# A nanobody against the strands, helices and loops of a GNAT domain

The surface this nanobody covered on its target, a YitH acetyltransferase (GNAT) domain-containing protein from Cyanobacteriota, had three main parts: a β-strand with backbone available for pairing, a partly hydrophobic helical patch, and a proline-containing loop leading into another strand.

Target sequence: MLSETHYSLRSRQDGQYLVARLRKGETETPAQYILLFKESYDALSYLNAHARDLANNFAVETLSGTQLKSLMQRWGFQGIGLVTEPLEPRVQFLVYERGFNL

Starting nanobody: AVQLQASGGGFVQPGGSLRLSCAASGFTFSDYITGWFRQAPGKEREFVSAINASDGRTYYADSVKGRFTISRDNSKNTVYLQMNSLRAEDTATYYCAAFRFDLSLGSVEFYWGQGTQVTVSS

A model of the two together, with the target as the first chain:
Amino acid sequence: MLSETHYSLRSRQDGQYLVARLRKGETETPAQYILLFKESYDALSYLNAHARDLANNFAVETLSGTQLKSLMQRWGFQGIGLVTEPLEPRVQFLVYERGFNL
Amino acid sequence: AVQLQASGGGFVQPGGSLRLSCAASGFTFSDYITGWFRQAPGKEREFVSAINASDGRTYYADSVKGRFTISRDNSKNTVYLQMNSLRAEDTATYYCAAFRFDLSLGSVEFYWGQGTQVTVSS
């Protein structure tokens, strides 16, 4: 999963990645999941379907498996939000795993 | 603050039916897509169904299409999931969620309620 190349959306204004923010009650620090796409055209379709007014504000960024691992640690994302059907409002949430002997 | 209260879960035999309810407060109903996700122990949370409150469009995962029906009652600010022809693999905690794209934040905002347990077993 994380070893494969993926595509993300990155804001041209502030360099932030498009994320899903998940809130689970009153603690109120939302868990952030970076949105990832299997193909660059899926990322563009997602913007056009759901956030057309923002389409020019985001650029598609290619992330290798190594780059994604670094981002997960450096940016503190809780996991990934995988979007395989960009025209639908569904996201597969995957929690970031850090160790395999745990 | 967005608040979602899911109810209606229970134990049912295969082939049976249940109806889940999600009462929502603290949001403008037309600004959100409201729906259901489910999670079995040791598995990832997966999409089940959603309804866009503003235009009534519905969405279903392939695994539930034809068996589950999502609907809404705007006067009660409540979304329903009618689950028919239940199977063992439908056993999970079902979560009501509301979500929207926030143009000012550049993000997808998700709000979750407490889940309700559905157990399908003979």
């Amino acid at each position: 999963m994380l070893s494969e190349t993926h595509y993300s959306l990155r804001s041209r204004q502030d360099g932030q990645y498009l994320v899903a923010r998940l809130r689970k009650g009153e603690t109120e620090t939302p868990a952030q999941y970076i949105l990832l796409f299997k193909e660059s055209y899926d990322a563009l379709s997602y913007l056009n379907a759901h956030a057309r007014d923002l389409a020019n504000n985001f650029a598609v960024e290619t992330l290798s498996g190594t780059q994604l691992k670094s981002l997960m640690q450096r940016w503190g994302f809780q996991g990934i939000g995988l979007v395989t059907e960009p025209l639908e409002p569904r996201v597969q949430f995957l929690v970031y795993e850090r160790g395999f002997n745990l | 603050a967005v608040q979602l209260q899911a109810s209606g879960g229970g134990f049912v035999q295969p082939g049976g039916s249940l109806r889940l309810s999600c009462a929502a407060s603290g949001f403008t109903f037309s600004d959100y897509i409201t729906g259901w996700f489910r999670q079995a122990p040791g598995k990832e949370r997966e999409f089940v169904s959603a309804i866009n409150a503003s235009d009534g469009r519905t969405y279903y995962a392939d695994s539930v299409k034809g068996r589950f029906t999502i609907s809404r009652d705007n006067s009660k600010n409540t979304v329903y999931l009618q689950m028919n022809s239940l199977r063992a693999e439908d056993t999970a905690t079902y979560y009501c969620a509301a979500f929207r794209f926030d143009l000012s934040l550049g993000s997808v905002e998700f709000y979750w309620g407490q889940g309700t347990q559905v157990t399908v077993s003979s």

Residues are numbered sequentially along each chain, without an antibody numbering scheme. Every verdict on binding came from a calculation on a predicted structure, and nothing was measured.

In the starting model, the binder's CDR3 paired with the target strand from Val19 to Arg23 and reached the helical patch around Leu54. Binder residues Ile33, Tyr59 and Phe99 gathered around the target's Pro89. Each candidate was built from the best design up to that point, called the parent sequence, and compared with it.

## CDR3 along the target strand

F110Y ranked higher than the starting design and was carried forward. Like the phenylalanine before it, this CDR3 tyrosine lay against the target's Ala20, Leu22 and Phe93. Its backbone stayed hydrogen-bonded to Arg21, though the bond to Arg23 was absent in this model. The edit added a hydroxyl to a ring suited to that nonpolar surface, but no new contact accounted for the gain.

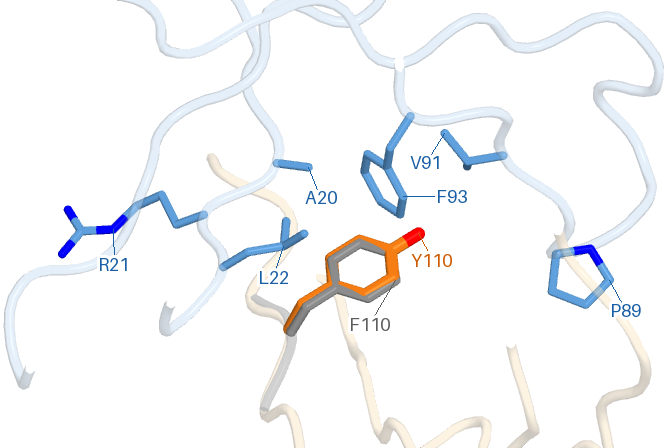
F110Y, with the old side chain in gray, the new one in orange, and target residues including Ala20, Leu22 and Phe93 in blue. Each close-up shows one of several predicted models, with close polar atoms joined by dashes; the description keeps to bonds found in a majority of the models.

With E109N, computed binding went down, so Glu109 stayed. This binder glutamate had rested against the target's Arg21 and formed a salt bridge with it, whereas the shorter, neutral asparagine hardly reached it. The binder's Val108 also lost its packing against target Ala20. Giving up the charge pair was the likely cost.

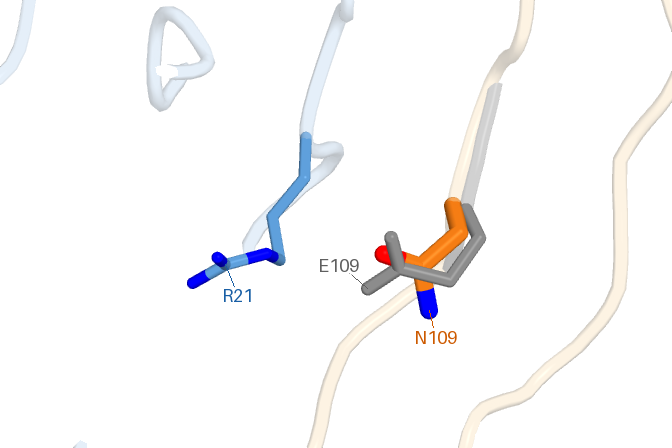
E109N beside the target's Arg21.

## The Pro89 loop and the CDR3 footprint

Y59T, in CDR2, scored far below the parent sequence. The tyrosine had lain against the target's Glu88 and Pro89, and with threonine the nanobody could not be placed reliably. Aromatic rings stack well on proline, and a short, branched side chain probably could not supply that surface.

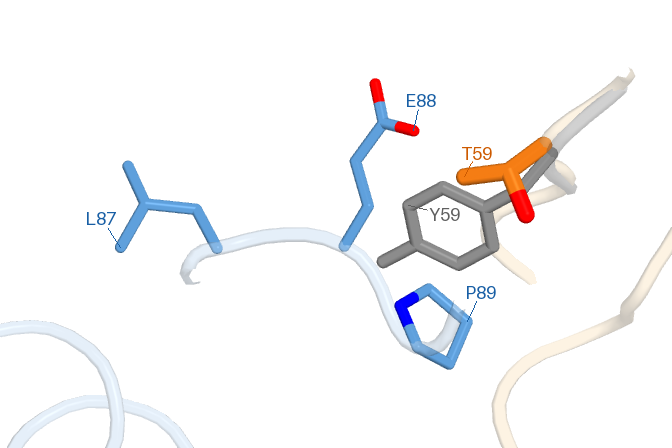
Y59T laid onto the parent's pose, near target Leu87, Glu88 and Pro89.

The CDR3 edit G106Y left the ranking essentially unchanged and was not kept. Glycine had only grazed the target's Leu18, Leu54 and Phe58, while tyrosine settled against Leu54 and Phe58. Extra packing here was evidently not enough to improve the prediction.

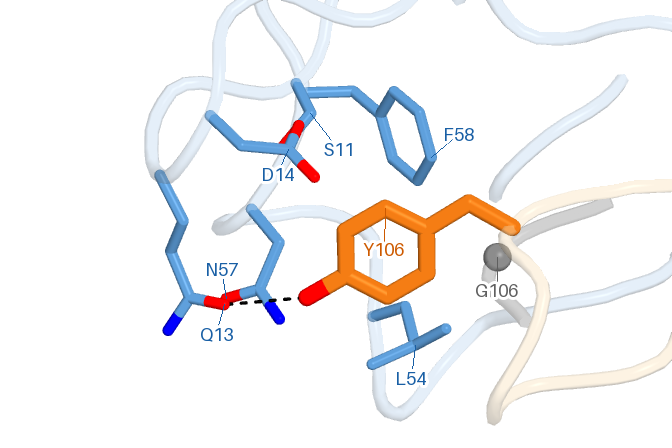
G106Y with target residues including Gln13, Leu54 and Phe58.

Y110W came out behind in the prediction. Tryptophan kept the tyrosine's contacts, reached the target's Val91 and made the backbone bond to Arg23. Elsewhere, binder Phe101 gained contact with target Leu54, but the framework's Phe37 lost touch with target Phe93. The larger ring may have disturbed the neighboring packing.

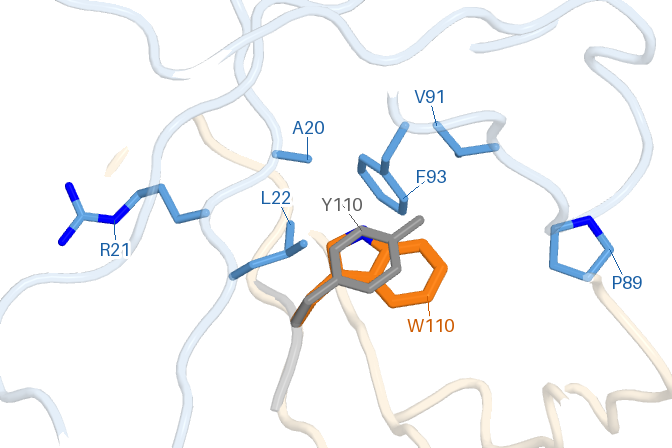
Y110W among target Ala20, Leu22, Val91 and Phe93.

Y59R was predicted to diminish binding sharply. Where the binder's tyrosine had covered target Glu88 and Pro89, the arginine candidate gave no dependable binding geometry. Arginine can pair with glutamate in principle, but length and positive charge apparently did not replace the ring.

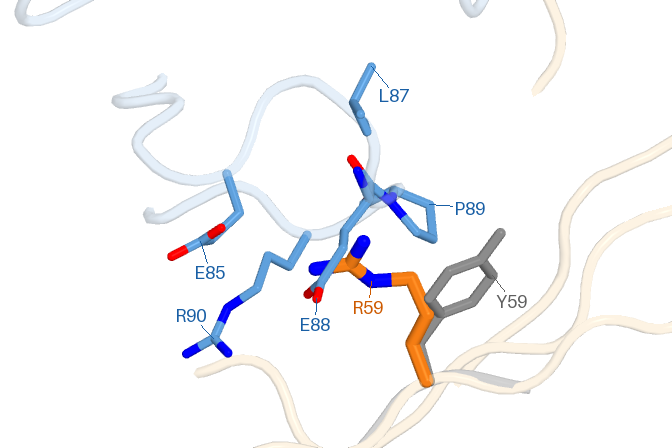
Y59R superimposed on the parent's pose, with target Glu85, Glu88, Pro89 and Arg90.

F99I ranked level with the parent sequence and was not adopted. The CDR3 phenylalanine had pressed on target Pro89, which isoleucine only brushed. Other CDR3 contacts shifted: Leu103 left target Leu54 and took over Leu18 and Ala51 from binder Phe101, while Gly106 gained a backbone bond to target Val19. These shifts may have offset the loss.

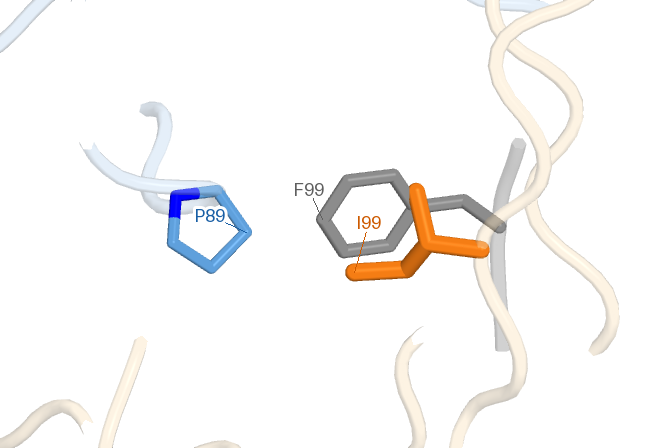
F99I next to the target's Pro89.

In CDR1, I33L made no appreciable difference to computed binding, and Ile33 remained. Both side chains touched target Pro89, suggesting that either of these similarly sized aliphatic groups could serve.

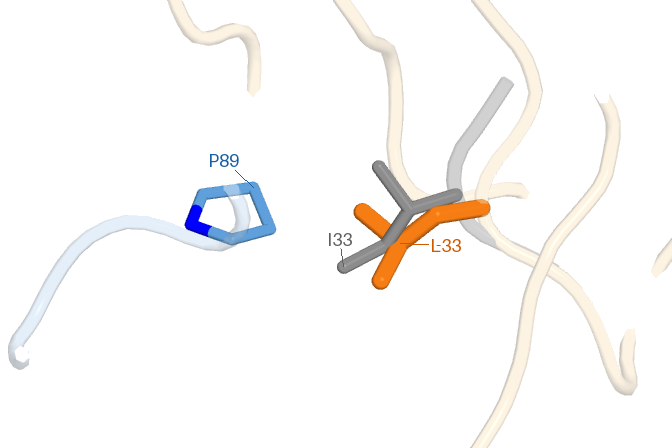
I33L next to the target's Pro89.

## The helical patch and the neighboring strand

The candidate L103H/G106K came out ahead in the prediction and became the parent sequence. In CDR3, His103 preserved leucine's contact with target Leu54 and added a hydrogen bond to Asp53. Lys106 reached well beyond the glycine, lying against target Phe58 and hydrogen-bonding to Gln13. Binder Phe101 traded target Tyr46 and His50 for Leu54, and binder Ser107 met target Val19. Combining packing with polar bonds plausibly suited this mixed surface, though neither edit could be credited alone.

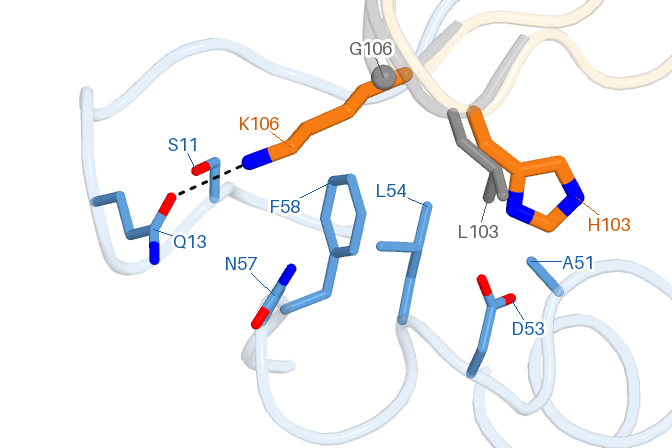
L103H/G106K with target residues including Gln13, Asp53, Leu54 and Phe58.

Y110W, tried on this new parent sequence, ranked lower. Both residues made backbone bonds to target Arg21 and Arg23. Tryptophan again added target Val91 while binder Phe37 parted from target Phe93, strengthening the inference that extra bulk came at a neighbor's expense.

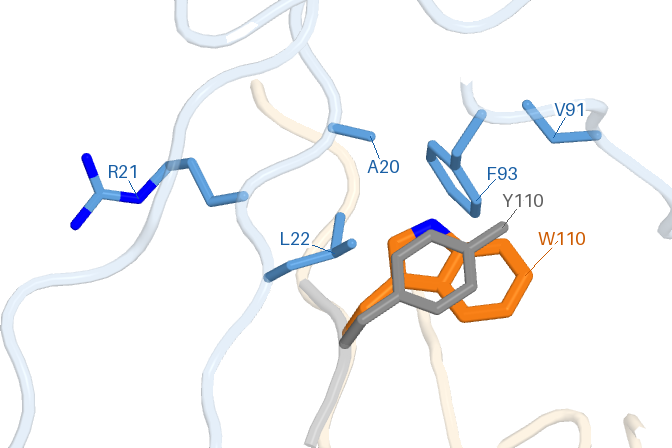
Y110W beside target Ala20, Arg21, Leu22, Val91 and Phe93.

Computed binding fell with F99Q/Y110L. The binder's Gln99 stayed on target Pro89 and added a hydrogen bond to its backbone. Leu110 preserved the strand pairing and the packing with target Leu22 and Phe93, but no longer reached Ala20. Binder Phe37 and His103 also lost their packing against target Phe93 and Leu54, respectively. Leucine may have underfilled the tyrosine's space, although the two edits were not separated.

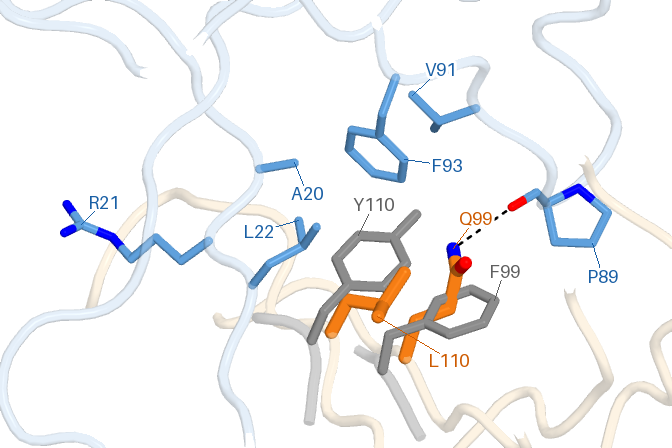
F99Q/Y110L with target Ala20, Leu22, Pro89 and Phe93.

K106Q/V108T scored below the parent sequence. The binder's Gln106 touched target Leu54 and Phe58 but lacked lysine's hydrogen bond to Gln13. Thr108 retained valine's backbone pairing and contact with target Ala20, and added a hydrogen bond to Tyr46. The cost could have come from losing the lysine, from putting a hydroxyl in a nonpolar spot, or from both.

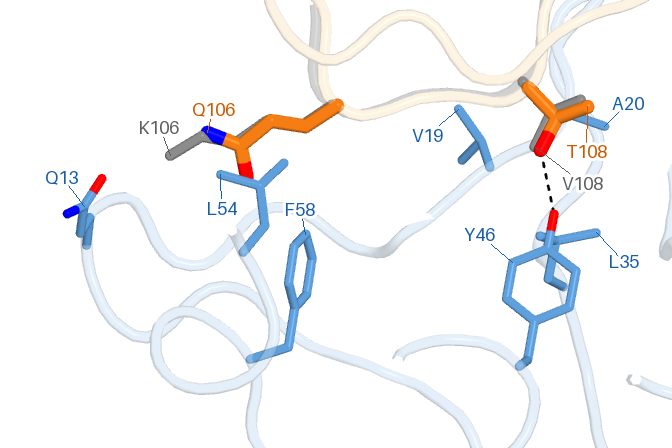
K106Q/V108T with target Gln13, Ala20, Tyr46, Leu54 and Phe58.

Y110D sent computed binding steeply down, leaving no trustworthy model of the complex. The binder's tyrosine had covered target Ala20, Leu22 and Phe93. Aspartate would probably leave much of that space empty while bringing a charge into hydrophobic surroundings.

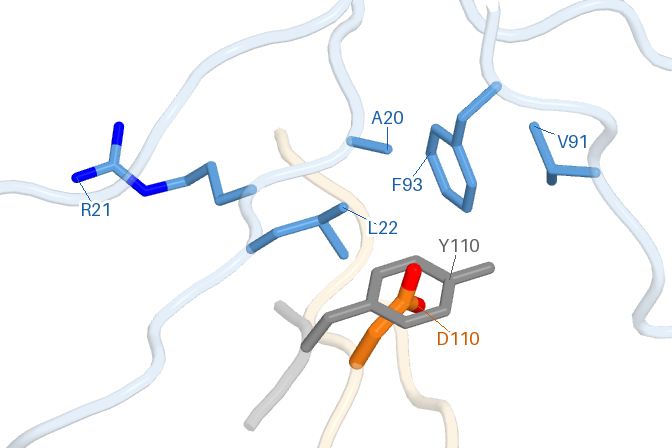
Y110D laid onto the parent's pose, among target Ala20, Leu22 and Phe93.

## CDR2 and the Pro89 loop

Y59H/F99M ranked below the parent sequence. The binder's His59 held on to target Pro89 but not Glu88, and Met99 only skimmed the proline that phenylalanine had covered. Binder Phe37 lost target Phe93, while binder Val2 and Val108 gained contacts with target Glu26 and Tyr46, respectively. Histidine's ring may have preserved a pose where threonine and arginine had not, but the decline could not be assigned to either edit.

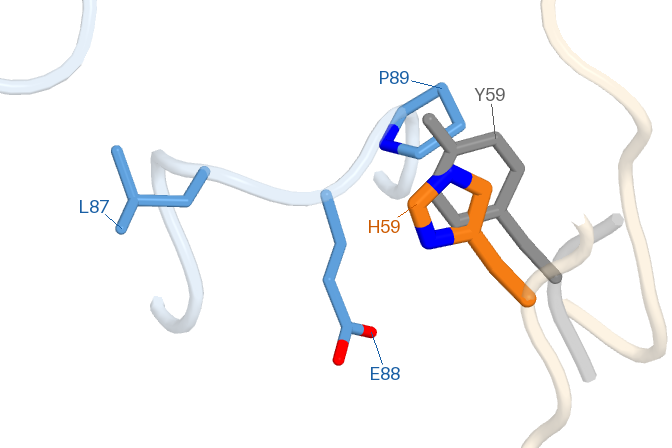
Y59H near target Leu87, Glu88 and Pro89.

S54D was predicted to boost binding and joined the parent sequence. Neither serine nor aspartate at this CDR2 position touched the target consistently. Elsewhere, binder His103 gained packing against target Ala51 and Asp53, as did binder Trp112 against target Lys24. The effect may have been indirect, and the contacts did not show how it arose.

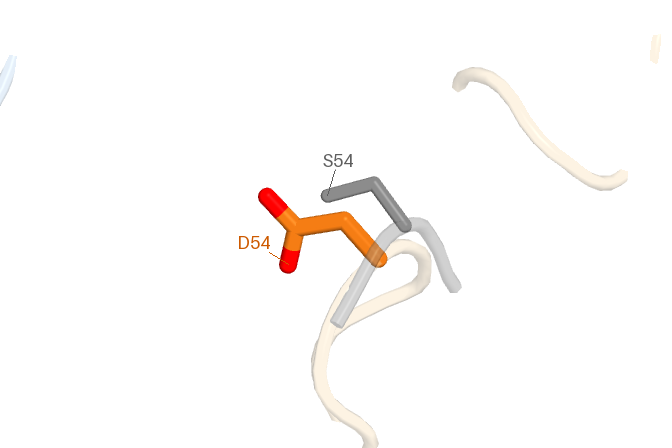
S54D on the binder, with no target residue close enough to be drawn.

## CDR3 around the target's Leu54

F101I/K106Y came out behind in the prediction and was set aside. The binder's Phe101 had spanned target Leu18, Ala51 and Leu54, whereas isoleucine met His50 and Ala51. Tyr106 stayed against target Leu54 and Phe58 but hydrogen-bonded to Asn57 instead of Gln13. Binder Glu44, His103 and Trp112 also lost contacts with target Val95, Ala51 and Lys24, respectively. Reduced hydrophobic coverage and the missing lysine were both plausible causes.

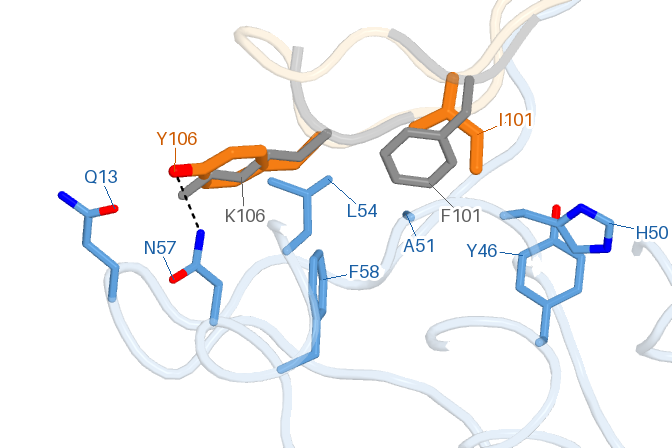
F101I/K106Y with target Gln13, His50, Ala51, Leu54, Asn57 and Phe58.

## The whole interface

The best design carried S54D/L103H/G106K/F110Y. It ranked far above the start, and its interface was predicted with confidence.

Final nanobody: AVQLQASGGGFVQPGGSLRLSCAASGFTFSDYITGWFRQAPGKEREFVSAINADDGRTYYADSVKGRFTISRDNSKNTVYLQMNSLRAEDTATYYCAAFRFDHSLKSVEYYWGQGTQVTVSS

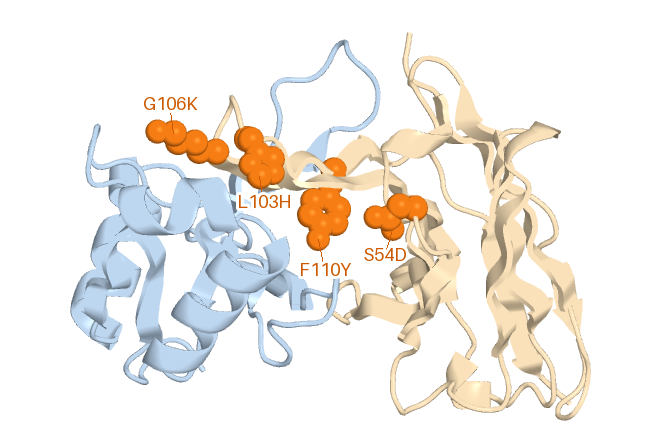
The final complex, with the target in pale blue, the binder in pale orange, and side chains that differ from the start as orange spheres.

The predictions favored a CDR3 that paired with the target strand through the backbones of Val108 and Tyr110, continued by the framework's Trp112. Tyrosine did best at binder position 110, ahead of phenylalanine and the bulkier tryptophan, and far ahead of aspartate. Next door, glutamate at 109, able to pair with target Arg21, outranked asparagine.

At the target's Pro89 loop, the models favored keeping binder Tyr59 and strongly disfavored threonine or arginine there. Binder positions 33 and 99 were more forgiving, accepting leucine and isoleucine, respectively.

Around the helical patch, the preferred binder combination was Phe101 for hydrophobic coverage with His103 and Lys106 for both packing and hydrogen bonds, although that evidence came from paired edits. Aspartate was also favored at binder position 54, without a steady contact. Bulk added merely to touch more of the target, as with tyrosine at 106 or tryptophan at 110, brought no predicted gain.